# Nanobody design against a MerR family regulator

Target, a MerR family transcriptional regulator from Pseudomonadota (possibly a single domain): MIEGNPQPLAIASKVLAPDTLSALRRHPYHLVGWRIADRWAFDQPERLRALEAEGEILVLIRLLEQQQIEHEALLDSVEEQRAGMSPTEVLFQRGIELRL

Starting binder, a 125-residue nanobody: QVQLQESGGGLVQPGGSLRLSCAASGLTSSTRFMGWFRQAPGKEREFVAMIYVGNDFEDYADSVKGRFTISRDNGKNTVYLQMDSLKPEDTAVYYCAAYSFNRDASGPRELHPSWGQGTQVTVSS

Here is the predicted structure of the unmutated complex.
């Protein structure tokens, strides 16, 4: 499904090193996680670079935990989404911290 | 409080194998990742391997891929590092690490490491 967004990881690719991006394209990361990486790269590029400078693995484990939190919330919110609430609105309403 | 104790270090010849263990106590539901870092003399501590306690995630430094294997027991309190085809470049103090997430409401989410005291691995003829 195309939702008018750029290719997944397009924004993250301007911030993260190629080795980090390659790891993000593999299991267990998926579209939810790729959108998170792009969100952080757009909103907080310096914070994301700083985390990668501490260690590529720290980006990976931080993103994996965020992916699980956000994905689980989205799966639990089918009724809100049917009512027209966007994924971002659902997460915000549930008090999920979106920032890095 | 998370406490980590490494064991299994020692002296081994190049091409040999060692198995490191990390016994953990005080783990909470916020402790999601356990793994290994190493520090050679005169160098910064570097990542070796990481495993997610909750699902099938493993990651390795490029320098050890294909030679080292991280695993955990079914009880989830012990993490292992099987080190095969050891090279002199693998000589270092190996540290077990556990990462917990900061759940405070204000400010950015941060990873909070706990560290063991380290175990020496020496690969020499």
């Amino acid at each position: 499904m195309i939702e008018g967004n750029p290719q997944p990881l397009a924004i993250a690719s301007k911030v993260l090193a190629p080795d980090t991006l390659s790891a993000l394209r593999r299991h267990p990361y998926h579209l939810v996680g790729w959108r998170i990486a792009d969100r952080w790269a757009f909103d907080q590029p310096e914070r994301l670079r700083a985390l990668e400078a501490e260690g590529e693995i720290l980006v990976l484990i931080r993103l994996l935990e965020q992916q699980q939190i956000e994905h689980e919330a989205l799966l639990d919110s089918v009724e809100e989404q049917r009512a027209g609430m966007s994924p971002t609105e659902v997460l915000f309403q549930r008090g999920i911290e979106l920032r890095l | 409080q998370v406490q980590l104790q490494e064991s299994g270090g020692g002296l081994v010849q190049p091409g040999g194998s060692l198995r490191l263990s990390c016994a953990a106590s005080g783990l909470t539901s916020s402790t999601r990742f356990m793994g290994w870092f190493r520090q050679a003399p005169g160098k910064e501590r570097e990542f070796v391997a990481m495993i997610y306690v909750g699902n099938d995630f493993e990651d390795y430094a490029d320098s050890v891929k294909g030679r080292f294997t991280i695993s955990r027991d079914n009880g989830k309190n012990t993490v292992y590092l099987q080190m095969d085809s050891l090279k002199p470049e693998d000589t270092a103090v190996y540290y077990c690490a556990a990462y917990s997430f900061n759940r405070d409401a204000s400010g950015p989410r941060e990873l909070h490491p706990s560290w063991g005291q380290g175990t020496q691995v020496t690969v020499s003829s």

The site is mainly helical. The target presents a hydrophobic patch of Ile57, Leu58, Leu60, Ile61 and Leu64, with Arg62, Glu65, Gln68 and Ile69 along the same stretch. Arg26, His27, Tyr29 and the loop from Glu97 to Leu100 also border the binder.

All structures and effects on binding here are computed, not measured. Each mutant is made from and compared with the incumbent, the best design so far. Changes are always in the nanobody, and numbering is sequential along each chain.

## Phe101 to Arg

Phe101, in CDR3, rests against the target's Arg62 and Glu65. With Arg in its place, predicted binding is much weaker, and the change is dropped. The model cannot place this mutant reliably. A positive charge beside target Arg62 could be costly in this setting, though Glu65 might have offset it.

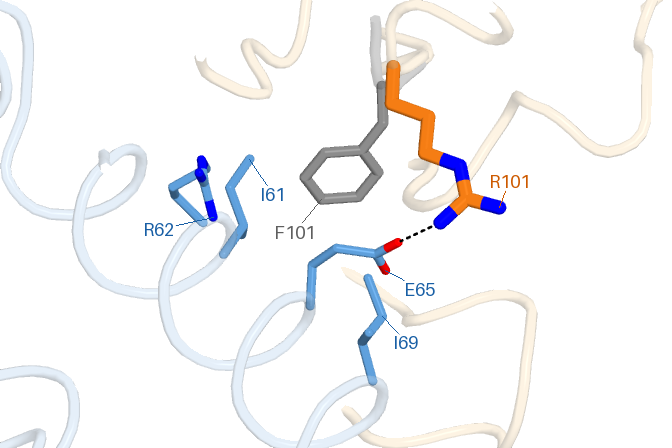
Phe101 to Arg near Ile61, Arg62, Glu65 and Ile69, with the old side chain gray, the new one orange and target residues blue. Dashes in these pictures mark polar contacts in a single prediction; some don't hold up in repeat predictions, and the text doesn't count them.

## Phe33 to Arg and Phe101 to Tyr

Phe33, in CDR1, lies on target Ile61 and Leu64, while Phe101 meets target Arg62 and Glu65. The calculation strongly disfavors the pair and yields no dependable complex. Putting a charge on the hydrophobic patch seems a likelier cause than adding a hydroxyl, but the changes are not separated.

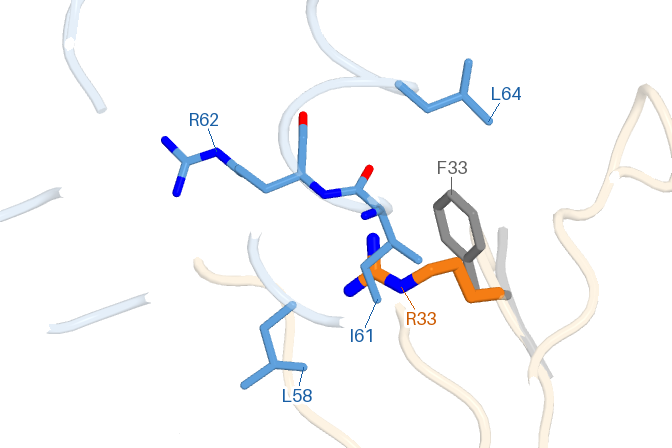
Phe33 to Arg, laid onto the incumbent's pose, near target Leu58, Ile61, Arg62 and Leu64.

## Phe101 to Val and Leu111 to Ile

Both positions are in CDR3: Phe101 touches target Arg62 and Glu65, and Leu111 touches target Leu58 and Ile61. This mutant is far less likely to bind, by the model, and its placement is uncertain. Both replacements stay hydrophobic but branch near the backbone, so lost reach or an altered loop shape may be responsible.

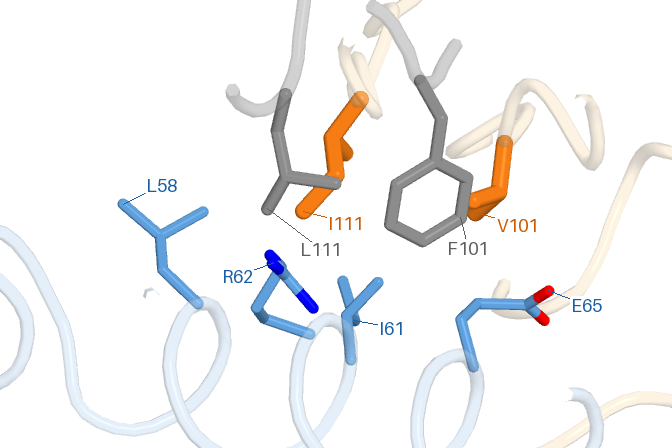
Phe101 to Val and Leu111 to Ile near target Leu58, Ile61, Arg62 and Glu65.

## Tyr52 to Thr

Tyr52, in CDR2, forms a hydrogen bond with target Gln68. Threonine is predicted to be very damaging, leaving no trustworthy binding geometry. It keeps a hydroxyl, but its short, branched side chain may fit this part of the loop poorly.

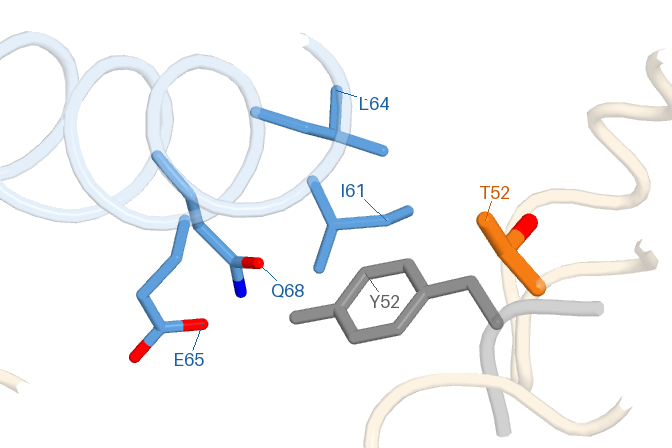
Tyr52 to Thr near target Ile61, Leu64, Glu65 and Gln68.

## Tyr99 to Leu and Leu111 to Arg

Tyr99 and Leu111 of CDR3 both cover target Leu58 and Ile61. The modelled interaction gets much weaker, with no reliable arrangement of the chains. Removing a ring and adding a charge could each spoil this nonpolar contact. The starting design remains the incumbent.

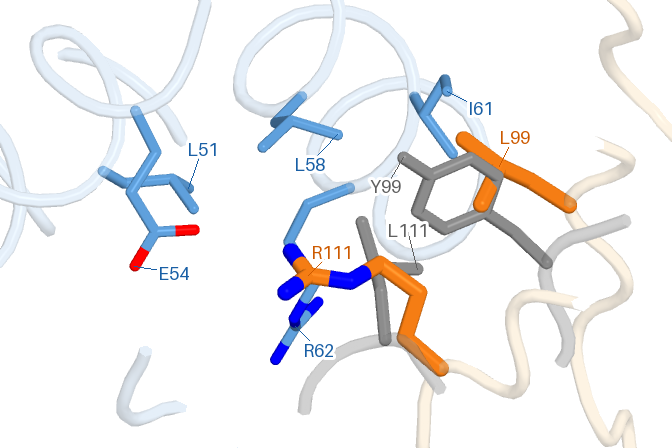
Tyr99 to Leu and Leu111 to Arg near target Leu51, Glu54, Leu58, Ile61 and Arg62.

## Asn55 to Gly

Asn55, in CDR2, has no consistent contact with the target. Predicted binding is stronger with Gly, and this mutant becomes the incumbent. Gly55 makes no steady contact either. Elsewhere, binder Arg103 comes to lie against target Ile69, and binder Arg109 loses its backbone hydrogen bond to target Arg62. These shifts do not clearly explain the gain; glycine may let the CDR2 turn relax.

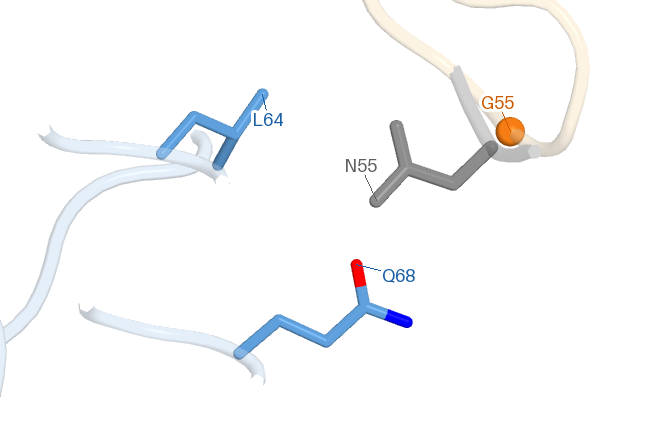
Asn55 to Gly near target Leu64 and Gln68.

## Phe57 to Met

Phe57, in CDR2, spans target Pro28, Ile57, Ile61 and Leu64. The calculation strongly disfavors Met and finds no convincing complex, so Phe stays. Methionine is hydrophobic too, but a flexible chain probably covers this broad surface less well than a flat ring.

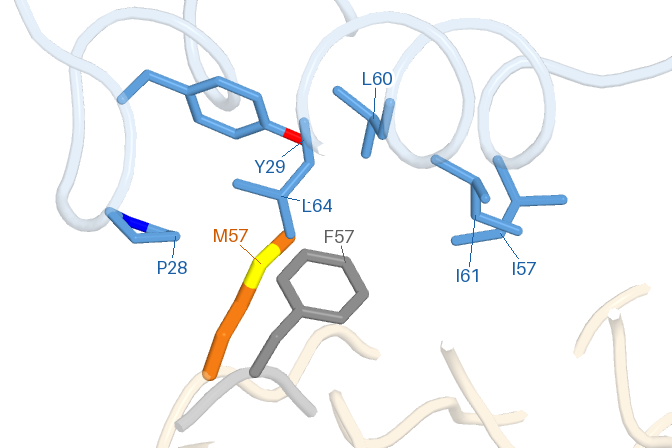
Phe57 to Met near target Pro28, Tyr29, Ile57, Leu60, Ile61 and Leu64.

## Phe33 to Lys

Lysine replaces the CDR1 ring that sits on target Ile61 and Leu64. Predicted binding is far weaker, and the change is discarded. No orientation can be trusted. As with the earlier Arg here, the likely problem is a charge where the target offers hydrocarbon, and this time the change is isolated.

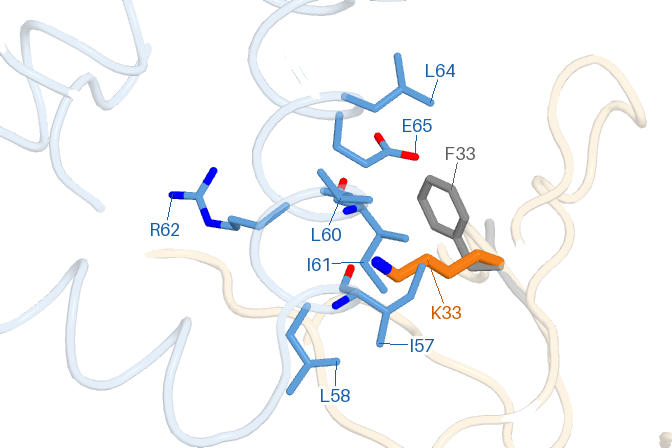
Phe33 to Lys, laid onto the incumbent's pose, near target Ile57, Leu58, Ile61 and Leu64.

## Phe101 to Arg, with Gly55 present

Phe101 still lies against target Arg62 and Glu65, but the binder now carries Gly55. Here Arg is predicted to be tolerated, about level with the incumbent, which is retained.

Arg101 forms a salt bridge with target Glu65 and gives up the Arg62 contact. In CDR2, Asp56 gains a hydrogen bond to target His27, and Phe57 reaches target Tyr29. In CDR3, Arg103, Arg109 and Leu111 lose contact with target Ile69, Arg62 and Leu58, respectively. Gains and losses appear to cancel. The same change was very damaging to predicted binding before Gly55, so its effect depends on the rest of the binder.

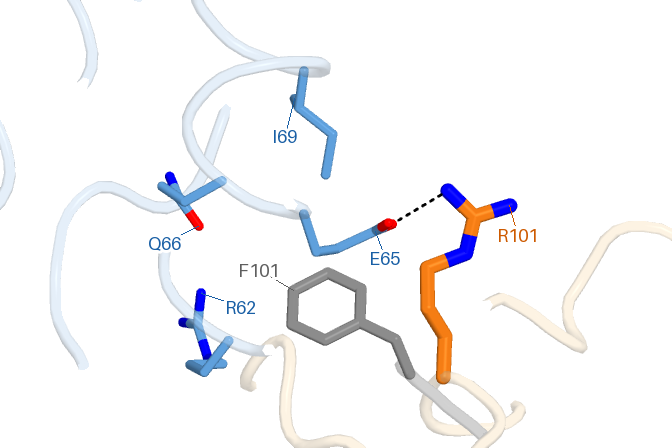
Phe101 to Arg near target Arg62, Glu65, Gln66 and Ile69.

## Phe57 to Ser

Serine takes the place of the CDR2 ring touching target Pro28, Ile57, Ile61 and Leu64. By the model, the mutant is much less likely to bind, and its position is unresolved. A small polar residue presumably leaves the patch uncovered. Together with Met, this argues for keeping the ring.

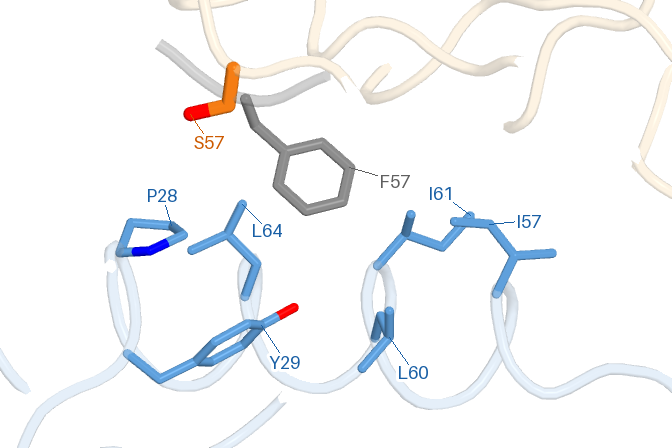
Phe57 to Ser, laid onto the incumbent's pose, near target Pro28, Tyr29, Ile57, Ile61 and Leu64.

## Glu58 to Ile and Arg109 to Ile

Binder Glu58, in CDR2, has no steady target contact, and Arg109, in CDR3, leans against target Arg62. The pair is predicted to be advantageous, and both changes carry forward.

Binder Ile58 still has no regular partner. Ile109 touches target Arg62 and Ile69 and restores the backbone hydrogen bond to Arg62, while binder Phe57 picks up target Leu60. Swapping adjacent positive charges for a nonpolar contact is a plausible benefit, but neither change is tested alone.

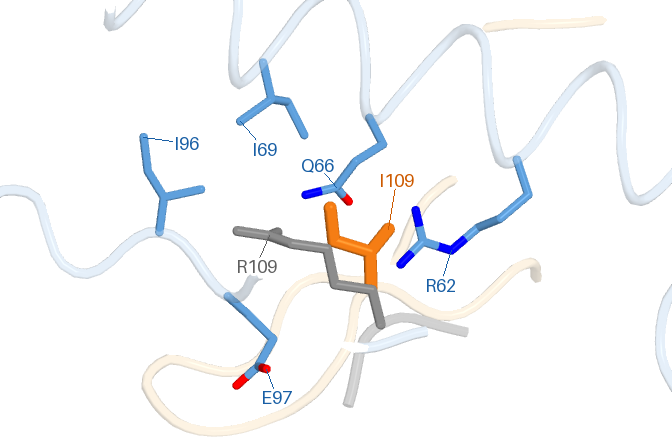
Arg109 to Ile near target Arg62, Gln66, Ile69, Ile96 and Glu97.

## Tyr99 to Ile

Tyr99 lies across target Leu58 and Ile61. With Ile, the modelled interaction gets weaker, so Tyr is kept. Ile99 reaches only target Ile61. Binder Leu111 also loses target Leu58, and Tyr52 no longer rests against target Gln68. The smaller side chain seems to loosen the surrounding fit.

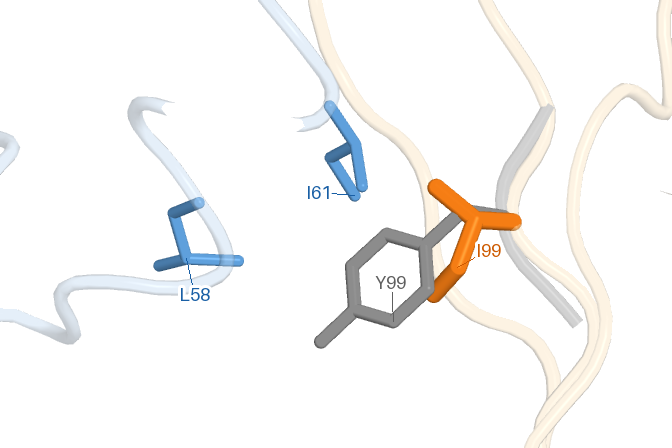
Tyr99 to Ile near target Leu58 and Ile61.

## Arg32 to Ile and Arg103 to Gly

Arg32, in CDR1, makes a salt bridge with target Glu65 and a hydrogen bond with Gln68. Arg103, in CDR3, touches target Ile69. Replacing both is predicted to be highly damaging, and no credible complex emerges. Losing positive charge around target Glu65 is a likely cause, though the share of each change is unknown.

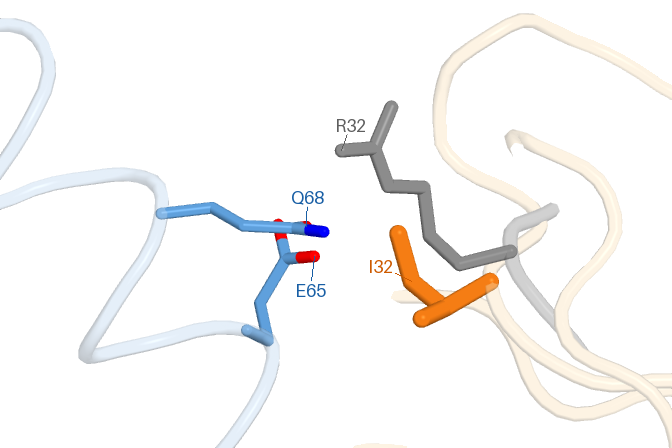
Arg32 to Ile, laid onto the incumbent's pose, near target Glu65 and Gln68.

## Tyr99 to Phe

This change removes only the hydroxyl from the ring covering target Leu58 and Ile61. The calculation disfavors it, and the incumbent stands. Phe99 keeps those contacts, but binder Phe57 loses target Ile61. The contacts do not show why the hydroxyl matters; it may help position the ring or its neighbors.

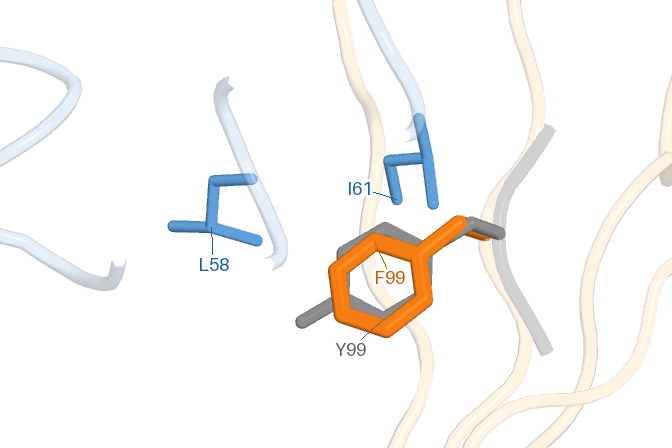
Tyr99 to Phe near target Leu58 and Ile61.

## Tyr52 to Gln

Tyr52 rests against target Gln68 and hydrogen bonds to it. Predicted binding is stronger with Gln, making this the new incumbent. Gln52 only grazes target Leu64 and Gln68, so new contacts do not explain the gain, and the hydrogen bond appears dispensable. Gln may suit the loop better than short, branched Thr, although Thr was tried in a different background.

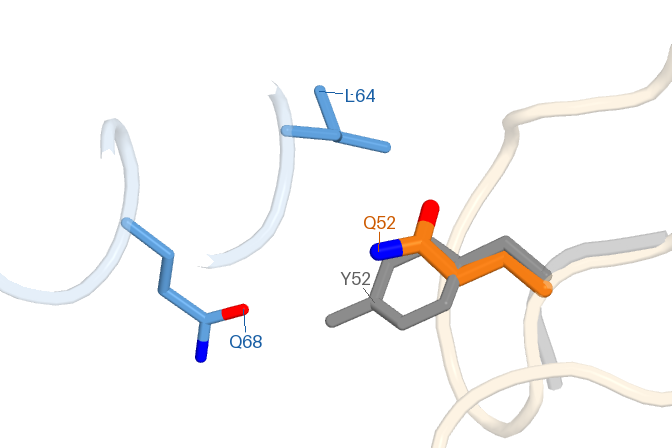
Tyr52 to Gln near target Leu64 and Gln68.

## Pro108 to Tyr

Pro108, in CDR3, sits against target Glu97, Arg99 and Leu100. Tyr is predicted to be tolerated, with no clear gain, and is not adopted. It hydrogen bonds to target Arg99 and touches Leu100, but the Glu97 contact goes, as does that between binder Arg103 and target Ile69. The trade looks roughly even.

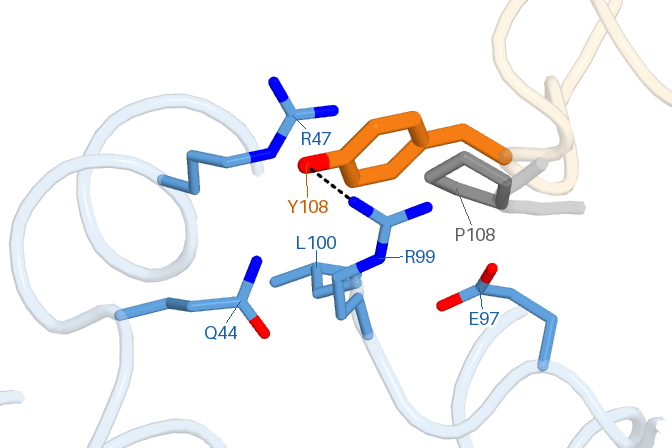
Pro108 to Tyr near target Gln44, Arg47, Glu97, Arg99 and Leu100.

## The resulting design

The best design carries Tyr52 to Gln, Asn55 to Gly, Glu58 to Ile and Arg109 to Ile. Its predicted binding is far stronger than at the start, and its interface is modelled with confidence.

Final sequence: QVQLQESGGGLVQPGGSLRLSCAASGLTSSTRFMGWFRQAPGKEREFVAMIQVGGDFIDYADSVKGRFTISRDNGKNTVYLQMDSLKPEDTAVYYCAAYSFNRDASGPIELHPSWGQGTQVTVSS

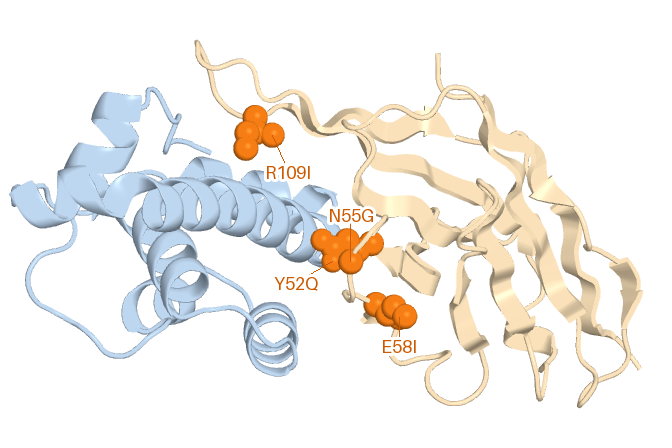
The final complex, with the target pale blue, the binder pale orange and side chains that differ from the start as orange spheres.

## What this target wants from a binder

The predictions favor a broad nonpolar cover over the target's hydrophobic helix face. Binder Phe33 and Phe57 supply rings over target Ile61 and Leu64, while Tyr99 and Leu111 cover target Leu58 and Ile61. Framework Phe47 and CDR2 Met50 meet target Ile57, though neither was varied.

At the edges, the favored design pairs binder Arg32 and Arg103 with target Glu65, and binder Asp59 with target Arg26. It places Ile109, adopted together with Ile58, against target Arg62 and Ile69. In CDR2, the calculation prefers Gly55 and Gln52 despite their minimal contact. Position 108 accepts Pro or Tyr, and Phe is the safer choice at 101, where tolerance of Arg depends on context.

The predictions argue against positive charge at binder position 33, Met or Ser at 57, Thr at 52, even a conservative replacement of Tyr99, and removing Arg32 and Arg103 together.